A binder for this site has to cover greasy side chains while satisfying the polar backbone and charged groups that lie among them. The target is a NifU N-terminal domain-containing protein of the NIF system for FeS cluster assembly, from Spirochaetota, and the sequence may be one domain of it. The binder is an 88-residue minibinder that faces it with four strands. All structures and binding effects here are computed, and would need experiments to confirm them.

Target sequence: MKNAILKDHFLRPRGMGAAPDATHRAVAKSEVCNDIVRMTARIEDGILAEVRTEVYGCGYAIAGASLFNERARGMSADEAARLDPAGIAGGEGAIPGHHEHCVGLAHRAYLKIHADYREGK

Starting binder: GEEEGEKEFMILGAVKEGDNLKVAIRAQYEDLVALINVEINMETKEVLGAEVSEVDTEDEENLKERLEDLIEEAKELSRKYLEELQAQ

Predicted complex (target, then binder):
Amino acid sequence: MKNAILKDHFLRPRGMGAAPDATHRAVAKSEVCNDIVRMTARIEDGILAEVRTEVYGCGYAIAGASLFNERARGMSADEAARLDPAGIAGGEGAIPGHHEHCVGLAHRAYLKIHADYREGK
Amino acid sequence: GEEEGEKEFMILGAVKEGDNLKVAIRAQYEDLVALINVEINMETKEVLGAEVSEVDTEDEENLKERLEDLIEEAKELSRKYLEELQAQ
């Protein structure tokens, strides 16, 4: 893994596991490989007070989830929906094209949480 | 080989699919970090497979043997984790 941001998050994963007192949860699975992300989040007054992710799959899925967890915590729920780990990491070096979807899998899980949040669920 | 020094293992996720538990483990020994995906049949407790999905190290000396060692410990950790889940 040559991308410096993703390598850091692969070597030192952040926000792994389940969020305490979660208000929202979602699962995202890759259509092209066996990657699975299970996200739990606590949204309080429109703010992501906590976000955690359980990951099964490749190092790019783990690094993408770790990056999302770190950057999204403390953001407004609406702002966090625009956090694409692949876009952020792409500024620091190339991501192999067949792994770009892996890096973004946690963001896809969050988009399901965000949709539920916007609906008052 | 035998366990020597400090090896560190972190379960990154454990997901039930059908009769199987899929466990992802971050294993570290010195500078070697490996991501190991283990699948276990929950009824028989048999490890169906173990796959290294990512490796990072600055020292490739004896890498194959060092990885095989971490893989075997990841399998055992996964079995113990399953047993703990089923005992609850």
């Amino acid at each position: 893994m040559k991308n410096a941001i993703l390598k850091d998050h692969f070597l030192r994963p952040r926000g792994m596991g389940a969020a305490p007192d979660a208000t929202h949860r979602a699962v995202a699975k890759s259509e092209v490989c066996n990657d699975i992300v299970r996200m739990t989040a606590r949204i309080e007054d429109g703010i992501l007070a906590e976000v955690r992710t359980e990951v099964y799959g490749c190092g790019y899925a783990i690094a993408g989830a770790s990056l999302f967890n770190e950057r999204a915590r403390g953001m407004s729920a609406d702002e966090a929906a625009r956090l694409d780990p692949a876009g952020i990491a792409g500024g620091e070096g190339a991501i192999p094209g067949h792994h770009e979807h892996c890096v973004g899998l946690a963001h896809r899980a969050y988009l399901k949480i965000h949709a539920d949040y916007r609906e008052g669920k | 080989g035998e366990e020597e020094g400090e090896k560190e293992f972190m379960i990154l996720g454990a997901v039930k699919e059908g009769d199987n538990l899929k466990v992802a483990i971050r294993a570290q020994y010195e500078d070697l970090v490996a991501l190991i995906n283990v699948e276990i049949n929950m009824e028989t407790k048999e490890v169906l497979g173990a796959e290294v999905s990512e490796v990072d190290t600055e020292d490739e000396e004896n890498l194959k043997e060092r990885l095989e060692d971490l893989i075997e410990e990841a399998k055992e950790l996964s079995r113990k984790y399953l047993e703990e889940l089923q005992a609850q």

Does Leu12Tyr bring about stronger binding than that of the starting design? No, predicted binding weakens. Leu12, in the binder's first strand, rests against the target's Met16 and Ile62 and forms a backbone hydrogen bond with its Val55. The tyrosine variant cannot be placed reliably on the target, so its contacts are unknown. A rigid ring may be hard to fit here.

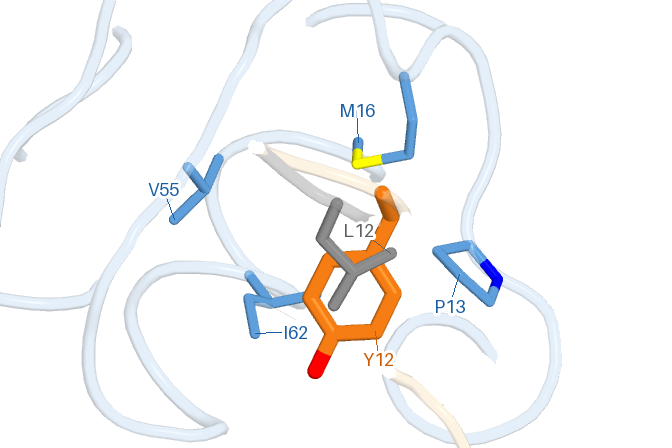
Leu12Tyr is shown near the target's Pro13, Met16, Val55 and Ile62, with the old side chain gray, the new one orange and target residues blue. The close-ups each come from a single predicted structure, whose polar contacts are dashed; the discussion ignores those that don't recur across predictions.

Does the Leu35Lys variant retain less affinity than the starting design? Yes, it is predicted to retain far less. Leu35, in the binder's third strand, lies on the target's Phe10 and Ile62. This model is also too uncertain to reveal new contacts, but a charge placed between two hydrophobic side chains would probably lose its water and gain no partner.

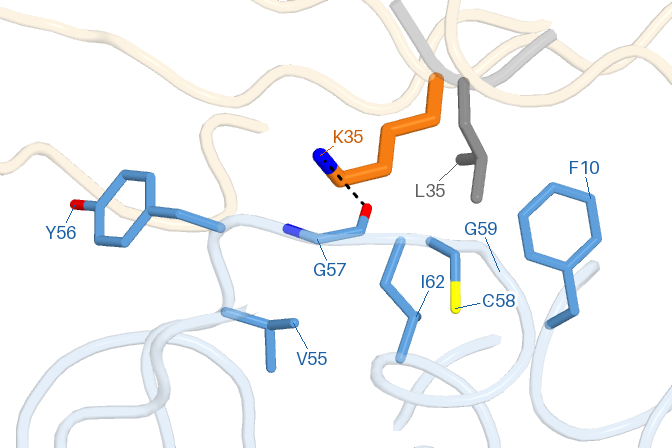
Leu35Lys is shown with the target's Phe10, Val55 to Gly59, and Ile62.

What is the net effect of Leu12Ala? A net gain in predicted binding. Alanine gives up the target's Met16 but keeps the contact with Ile62 and the backbone bond to Val55. Elsewhere, the binder's Met10 reaches the target's Pro13, and the binder's Arg26 adds a hydrogen bond to the backbone of the target's Phe10 and packs against its Leu11. Removing a branched side chain may let the surfaces settle together. This variant becomes the best design so far.

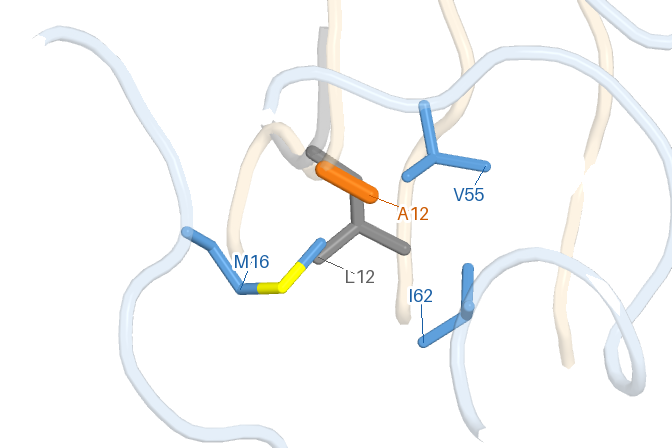
Leu12Ala is shown with the target's Met16, Val55 and Ile62.

Does Ala12Met leave that affinity intact? The computed affinity actually increases. Methionine keeps alanine's contacts, recovers the target's Met16 and touches its Pro13, which the binder's Met10 now leaves. The backbone of the binder's Ala14 also gains a hydrogen bond to the target's Arg38. A flexible, unbranched chain seems able to fill this space more comfortably than leucine, and Met12 is carried forward.

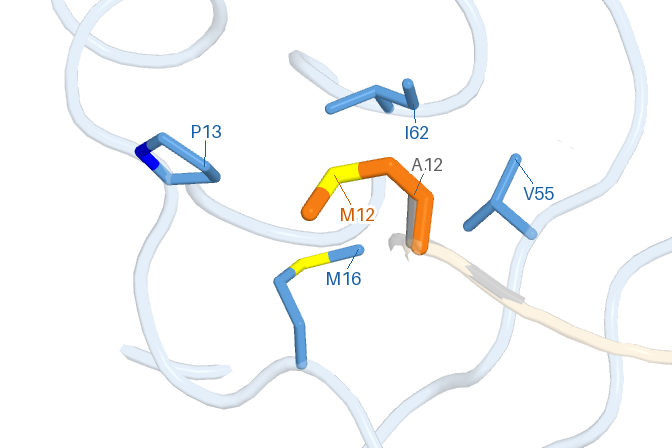
Ala12Met is shown with the target's Pro13, Met16, Val55 and Ile62.

How does Asn37His alter the interaction with the target? The modelled interaction is about as strong as before. In the binder's third strand, either residue touches the target's Tyr56 and Gly57 and hydrogen-bonds to the Gly57 backbone. The binder's Val15 gains contact with that tyrosine, while its Glu17 loses a salt bridge to the target's Lys29 and its Ser53 loses a bond to the same glycine. With no clear advantage to histidine, Asn37 stays.

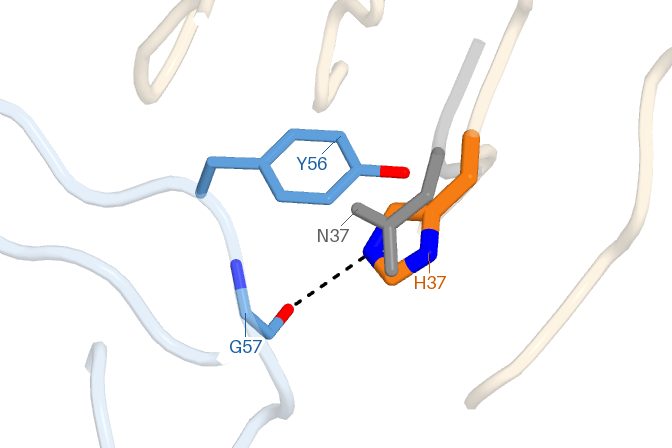
Asn37His is shown with the target's Tyr56 and Gly57.

Does Gly13Phe give stronger binding than the best design so far? No, binding is predicted to weaken. Gly13, in the binder's first strand, only grazes the target's Glu54 and Val55, whereas phenylalanine touches both, plus Ile36, Arg38 and Tyr56. However, the binder's Met12 loses the target's Pro13 and its backbone bond to Val55, and the bond from the binder's Ala14 to the target's Arg38 disappears. The ring probably props the strands apart.

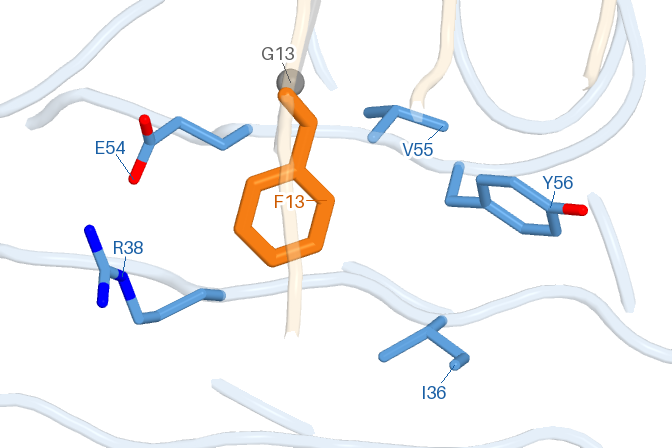
Gly13Phe is shown with the target's Ile36, Arg38, Glu54, Val55 and Tyr56.

Does the Glu54Phe variant retain less affinity than the best design so far? Yes, the prediction is that it retains less. The binder's Glu54, in the fourth strand, lies against the target's Phe10 and Gly59. Phenylalanine keeps both and adds Met1, but the binder's Ala14 loses its bond to the target's Arg38, and the binder's Asp56 leaves the target's Leu11. The extra hydrophobic contact apparently does not repay those losses.

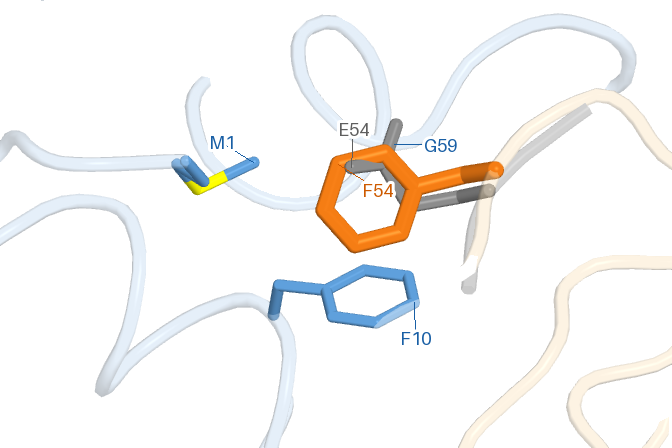
The binder's Glu54Phe is shown with the target's Met1, Phe10 and Gly59.

What is the net effect of Val15Ile on binding? The model gives a net gain. Valine, in the binder's first strand, touches only the target's Ile36, while isoleucine also reaches Val37, Arg38 and Glu54. It keeps the branched shape that suits a strand, and its extra carbon plausibly fills spare room. The best design so far now carries Met12 and Ile15.

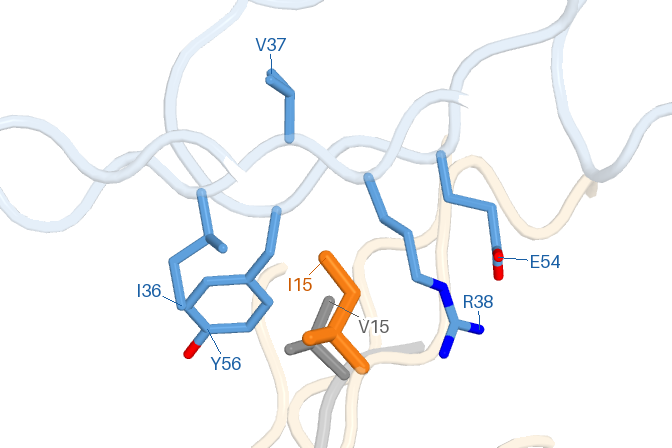
Val15Ile is shown with the target's Ile36, Val37, Arg38, Glu54 and Tyr56.

Does Met12Tyr leave the affinity of this design intact? No, predicted affinity drops sharply. Tyrosine makes the same contacts as methionine, with the target's Pro13, Met16, Ile62 and Val55 backbone. The losses lie nearby: the binder's Gly13, which in the best design so far also bonds to that backbone, lets go, and the binder's Arg26 loses its bond to the target's Phe10 and its packing on Leu11. A stiff ring seems to fit only by displacing its neighbours.

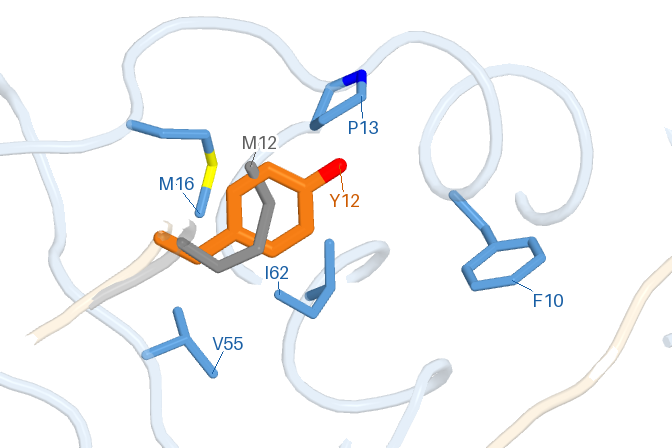
Met12Tyr is shown with the target's Phe10, Pro13, Met16, Val55 and Ile62.

How does Gly13Phe alter the interaction now that Ile15 is present? The predicted interaction is greatly diminished. The ring touches the target's Arg38, Glu54, Val55 and Tyr56, and the binder's Ser53 picks up the target's Cys58. Yet binder positions 12 and 13 both lose their backbone bonds to the target's Val55, and Met12 slips off the target's Pro13 and Ile62. Glycine's lack of a side chain is probably what allows close strand pairing.

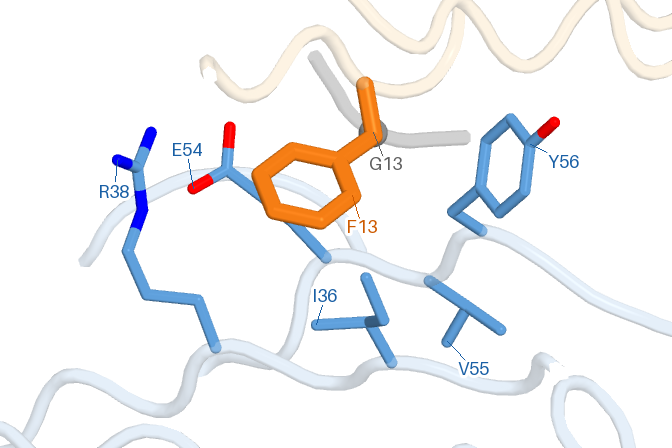
Gly13Phe, in the design carrying Ile15, is shown with the target's Ile36, Arg38, Glu54, Val55 and Tyr56.

Does Asn37His bring about stronger binding alongside Ile15? No, computed binding becomes much weaker. Histidine again preserves asparagine's contacts, binder position 15 again gains the target's Tyr56, and the links from the binder's Glu17 and Ser53 are again lost. This time the binder's Ala14 also loses a backbone hydrogen bond that it makes to the target's Glu54 in the best design so far. That difference may not explain so large a fall, but a mutation tolerated in one design can evidently be costly in a close relative.

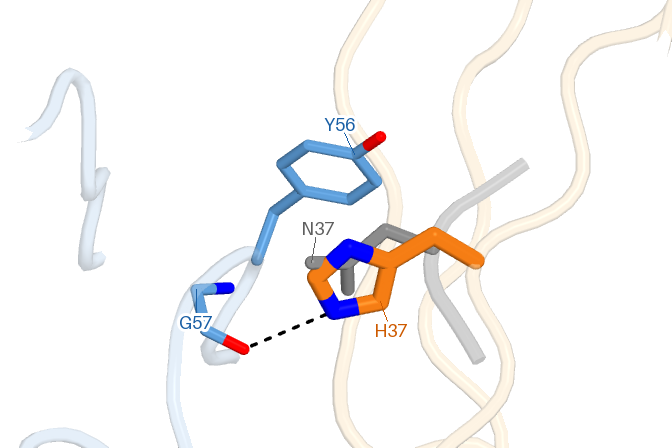
Asn37His, in the design carrying Ile15, is shown with the target's Tyr56 and Gly57.

Does the Glu54Arg variant retain less affinity than the best design so far? Yes, it is expected to retain much less. Arginine keeps the target's Phe10 and reaches Met1, but leaves Gly59. The binder's Asp56 loses both its salt bridge to the target's Lys7 and its contact with Leu11, and the binder's Arg26 leaves the target's Pro13. As with phenylalanine, a larger residue seems to disturb this edge, and a positive charge near the target's Lys7 may add to the cost.

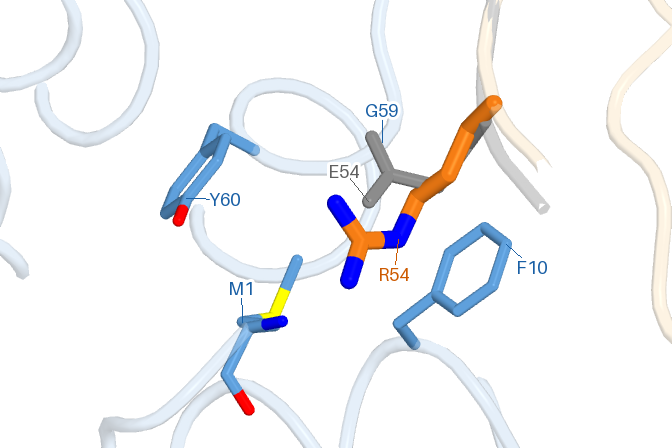
The binder's Glu54Arg is shown with the target's Met1, Phe10, Gly59 and Tyr60.

What is the net effect of Ala24Lys? A large net loss in predicted binding. Ala24, in the binder's second strand, sits against the target's Tyr56, and lysine extends to Gly57 as well. The binder's Ile15 gains the tyrosine and its Glu54 gains contacts with the target's Cys58 and Gly59. In exchange, the binder's Asn37 leaves the tyrosine, its Ala14 loses the bond to the target's Glu54, and its Glu17 loses the salt bridge. A long, charged chain probably crowds a spot suited to a methyl group.

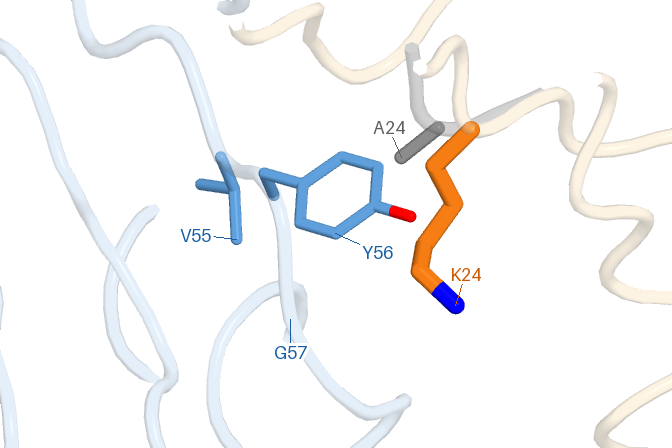
Ala24Lys is shown with the target's Val55, Tyr56 and Gly57.

Does Arg26Pro leave the binder's affinity intact? No, the modelled affinity drops. Arg26, in the binder's second strand, hydrogen-bonds to the backbone of the target's Phe10 and Leu11 and lies along Leu11 and Pro13. Proline does none of this and only brushes the target's Ile62. The binder's Met10 and Glu54 gain contacts, while its Asn37, Ser53 and Asp56 lose some. Both the missing hydrogen bonds and proline's poor fit in a strand could contribute.

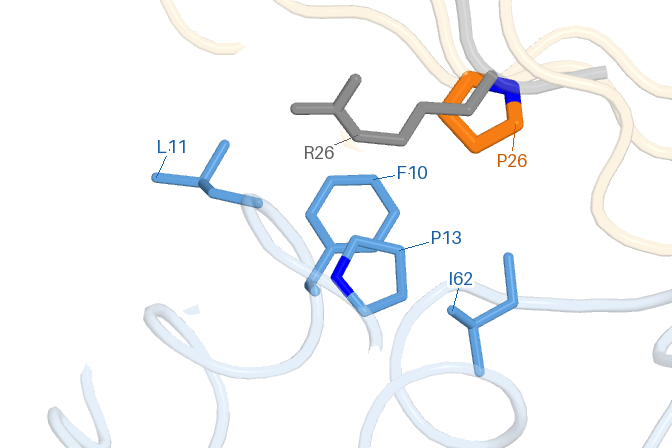
Arg26Pro is shown with the target's Phe10, Leu11, Pro13 and Ile62.

How does Lys22Gly alter the interaction? It is predicted to be greatly diminished. Lys22, also in the binder's second strand, lies against the target's Tyr56, which glycine hardly reaches, although the binder's Ile15 now makes contact there. Lysine's carbon chain probably helps cover the ring, and glycine may also loosen the strand. The contacts alone do not account for the size of the loss.

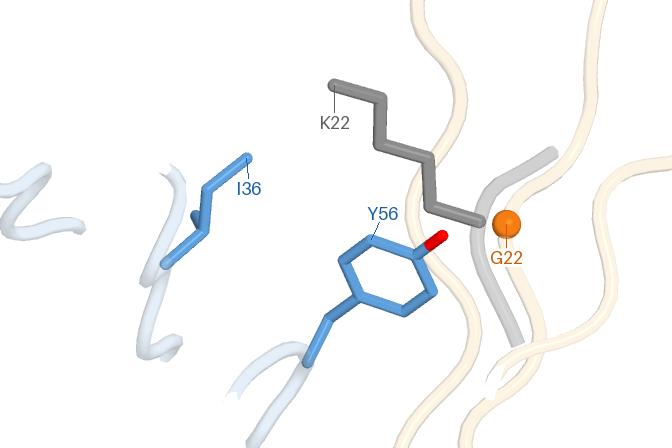
Lys22Gly is shown with the target's Ile36 and Tyr56.

Does Leu35Ser bring about stronger binding than the best design so far? No, predicted binding weakens. Leucine here spans the target's Phe10, Cys58 and Ile62, and serine keeps only Phe10. The binder's Glu54 gains the target's Met1, but the binder's Arg26 loses its bond to the target's Phe10 and its packing on Leu11. Together with the lysine variant, this suggests that the patch needs a sizeable nonpolar side chain.

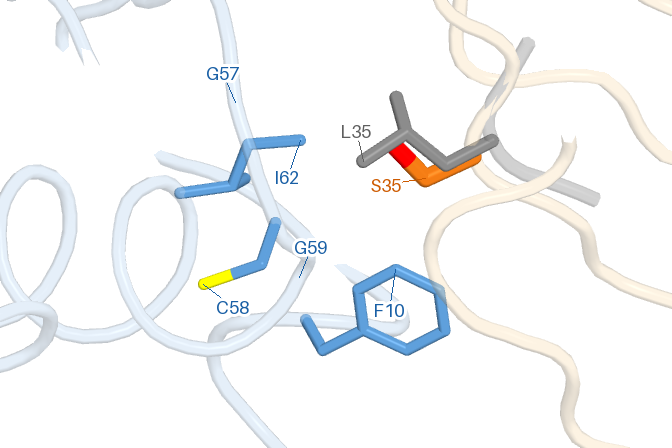
Leu35Ser is shown with the target's Phe10, Gly57, Cys58, Gly59 and Ile62.

The best design overall is Leu12Met + Val15Ile, reached by way of alanine at position 12. It is predicted to bind far better than the starting design, and its interface is modelled with confidence.

Final binder: GEEEGEKEFMIMGAIKEGDNLKVAIRAQYEDLVALINVEINMETKEVLGAEVSEVDTEDEENLKERLEDLIEEAKELSRKYLEELQAQ

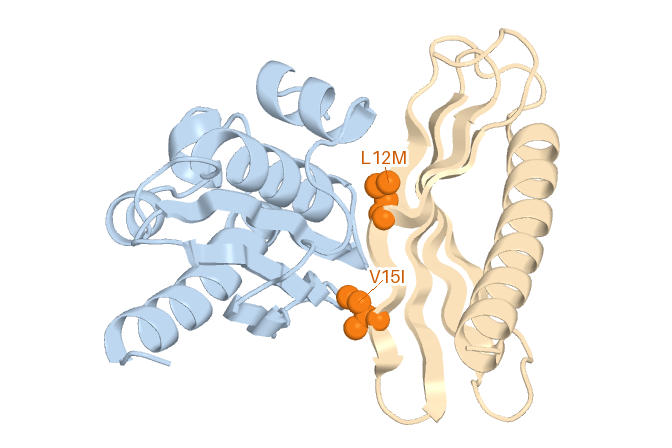
The whole final complex is shown with the target pale blue, the binder pale orange and the side chains that differ from the start as orange spheres.

The predictions favor a binder whose first strand pairs closely with the target's Val55, using flexible methionine at position 12 and glycine at 13. They favor nonpolar side chains of matching size, with the binder's Ile15 beside the target's Ile36 and Leu35 on its Phe10, Cys58 and Ile62. Around the target's Tyr56 they prefer the binder's long Lys22, small Ala24 and compact, hydrogen-bonding Asn37. The binder's Arg26 supplies hydrogen bonds to the target's backbone, and its Glu17 and Asp56 form salt bridges with Lys29 and Lys7 of the target, though those two acids are never mutated.

On the binder, the predictions argue against aromatic rings at 12 and 13, phenylalanine or arginine in place of Glu54, polar or charged residues at 35, lysine at 24, glycine at 22, proline at 26, and histidine at 37 alongside Ile15. Added contact tends to be favored only when the surrounding backbone bonds and salt bridges survive it.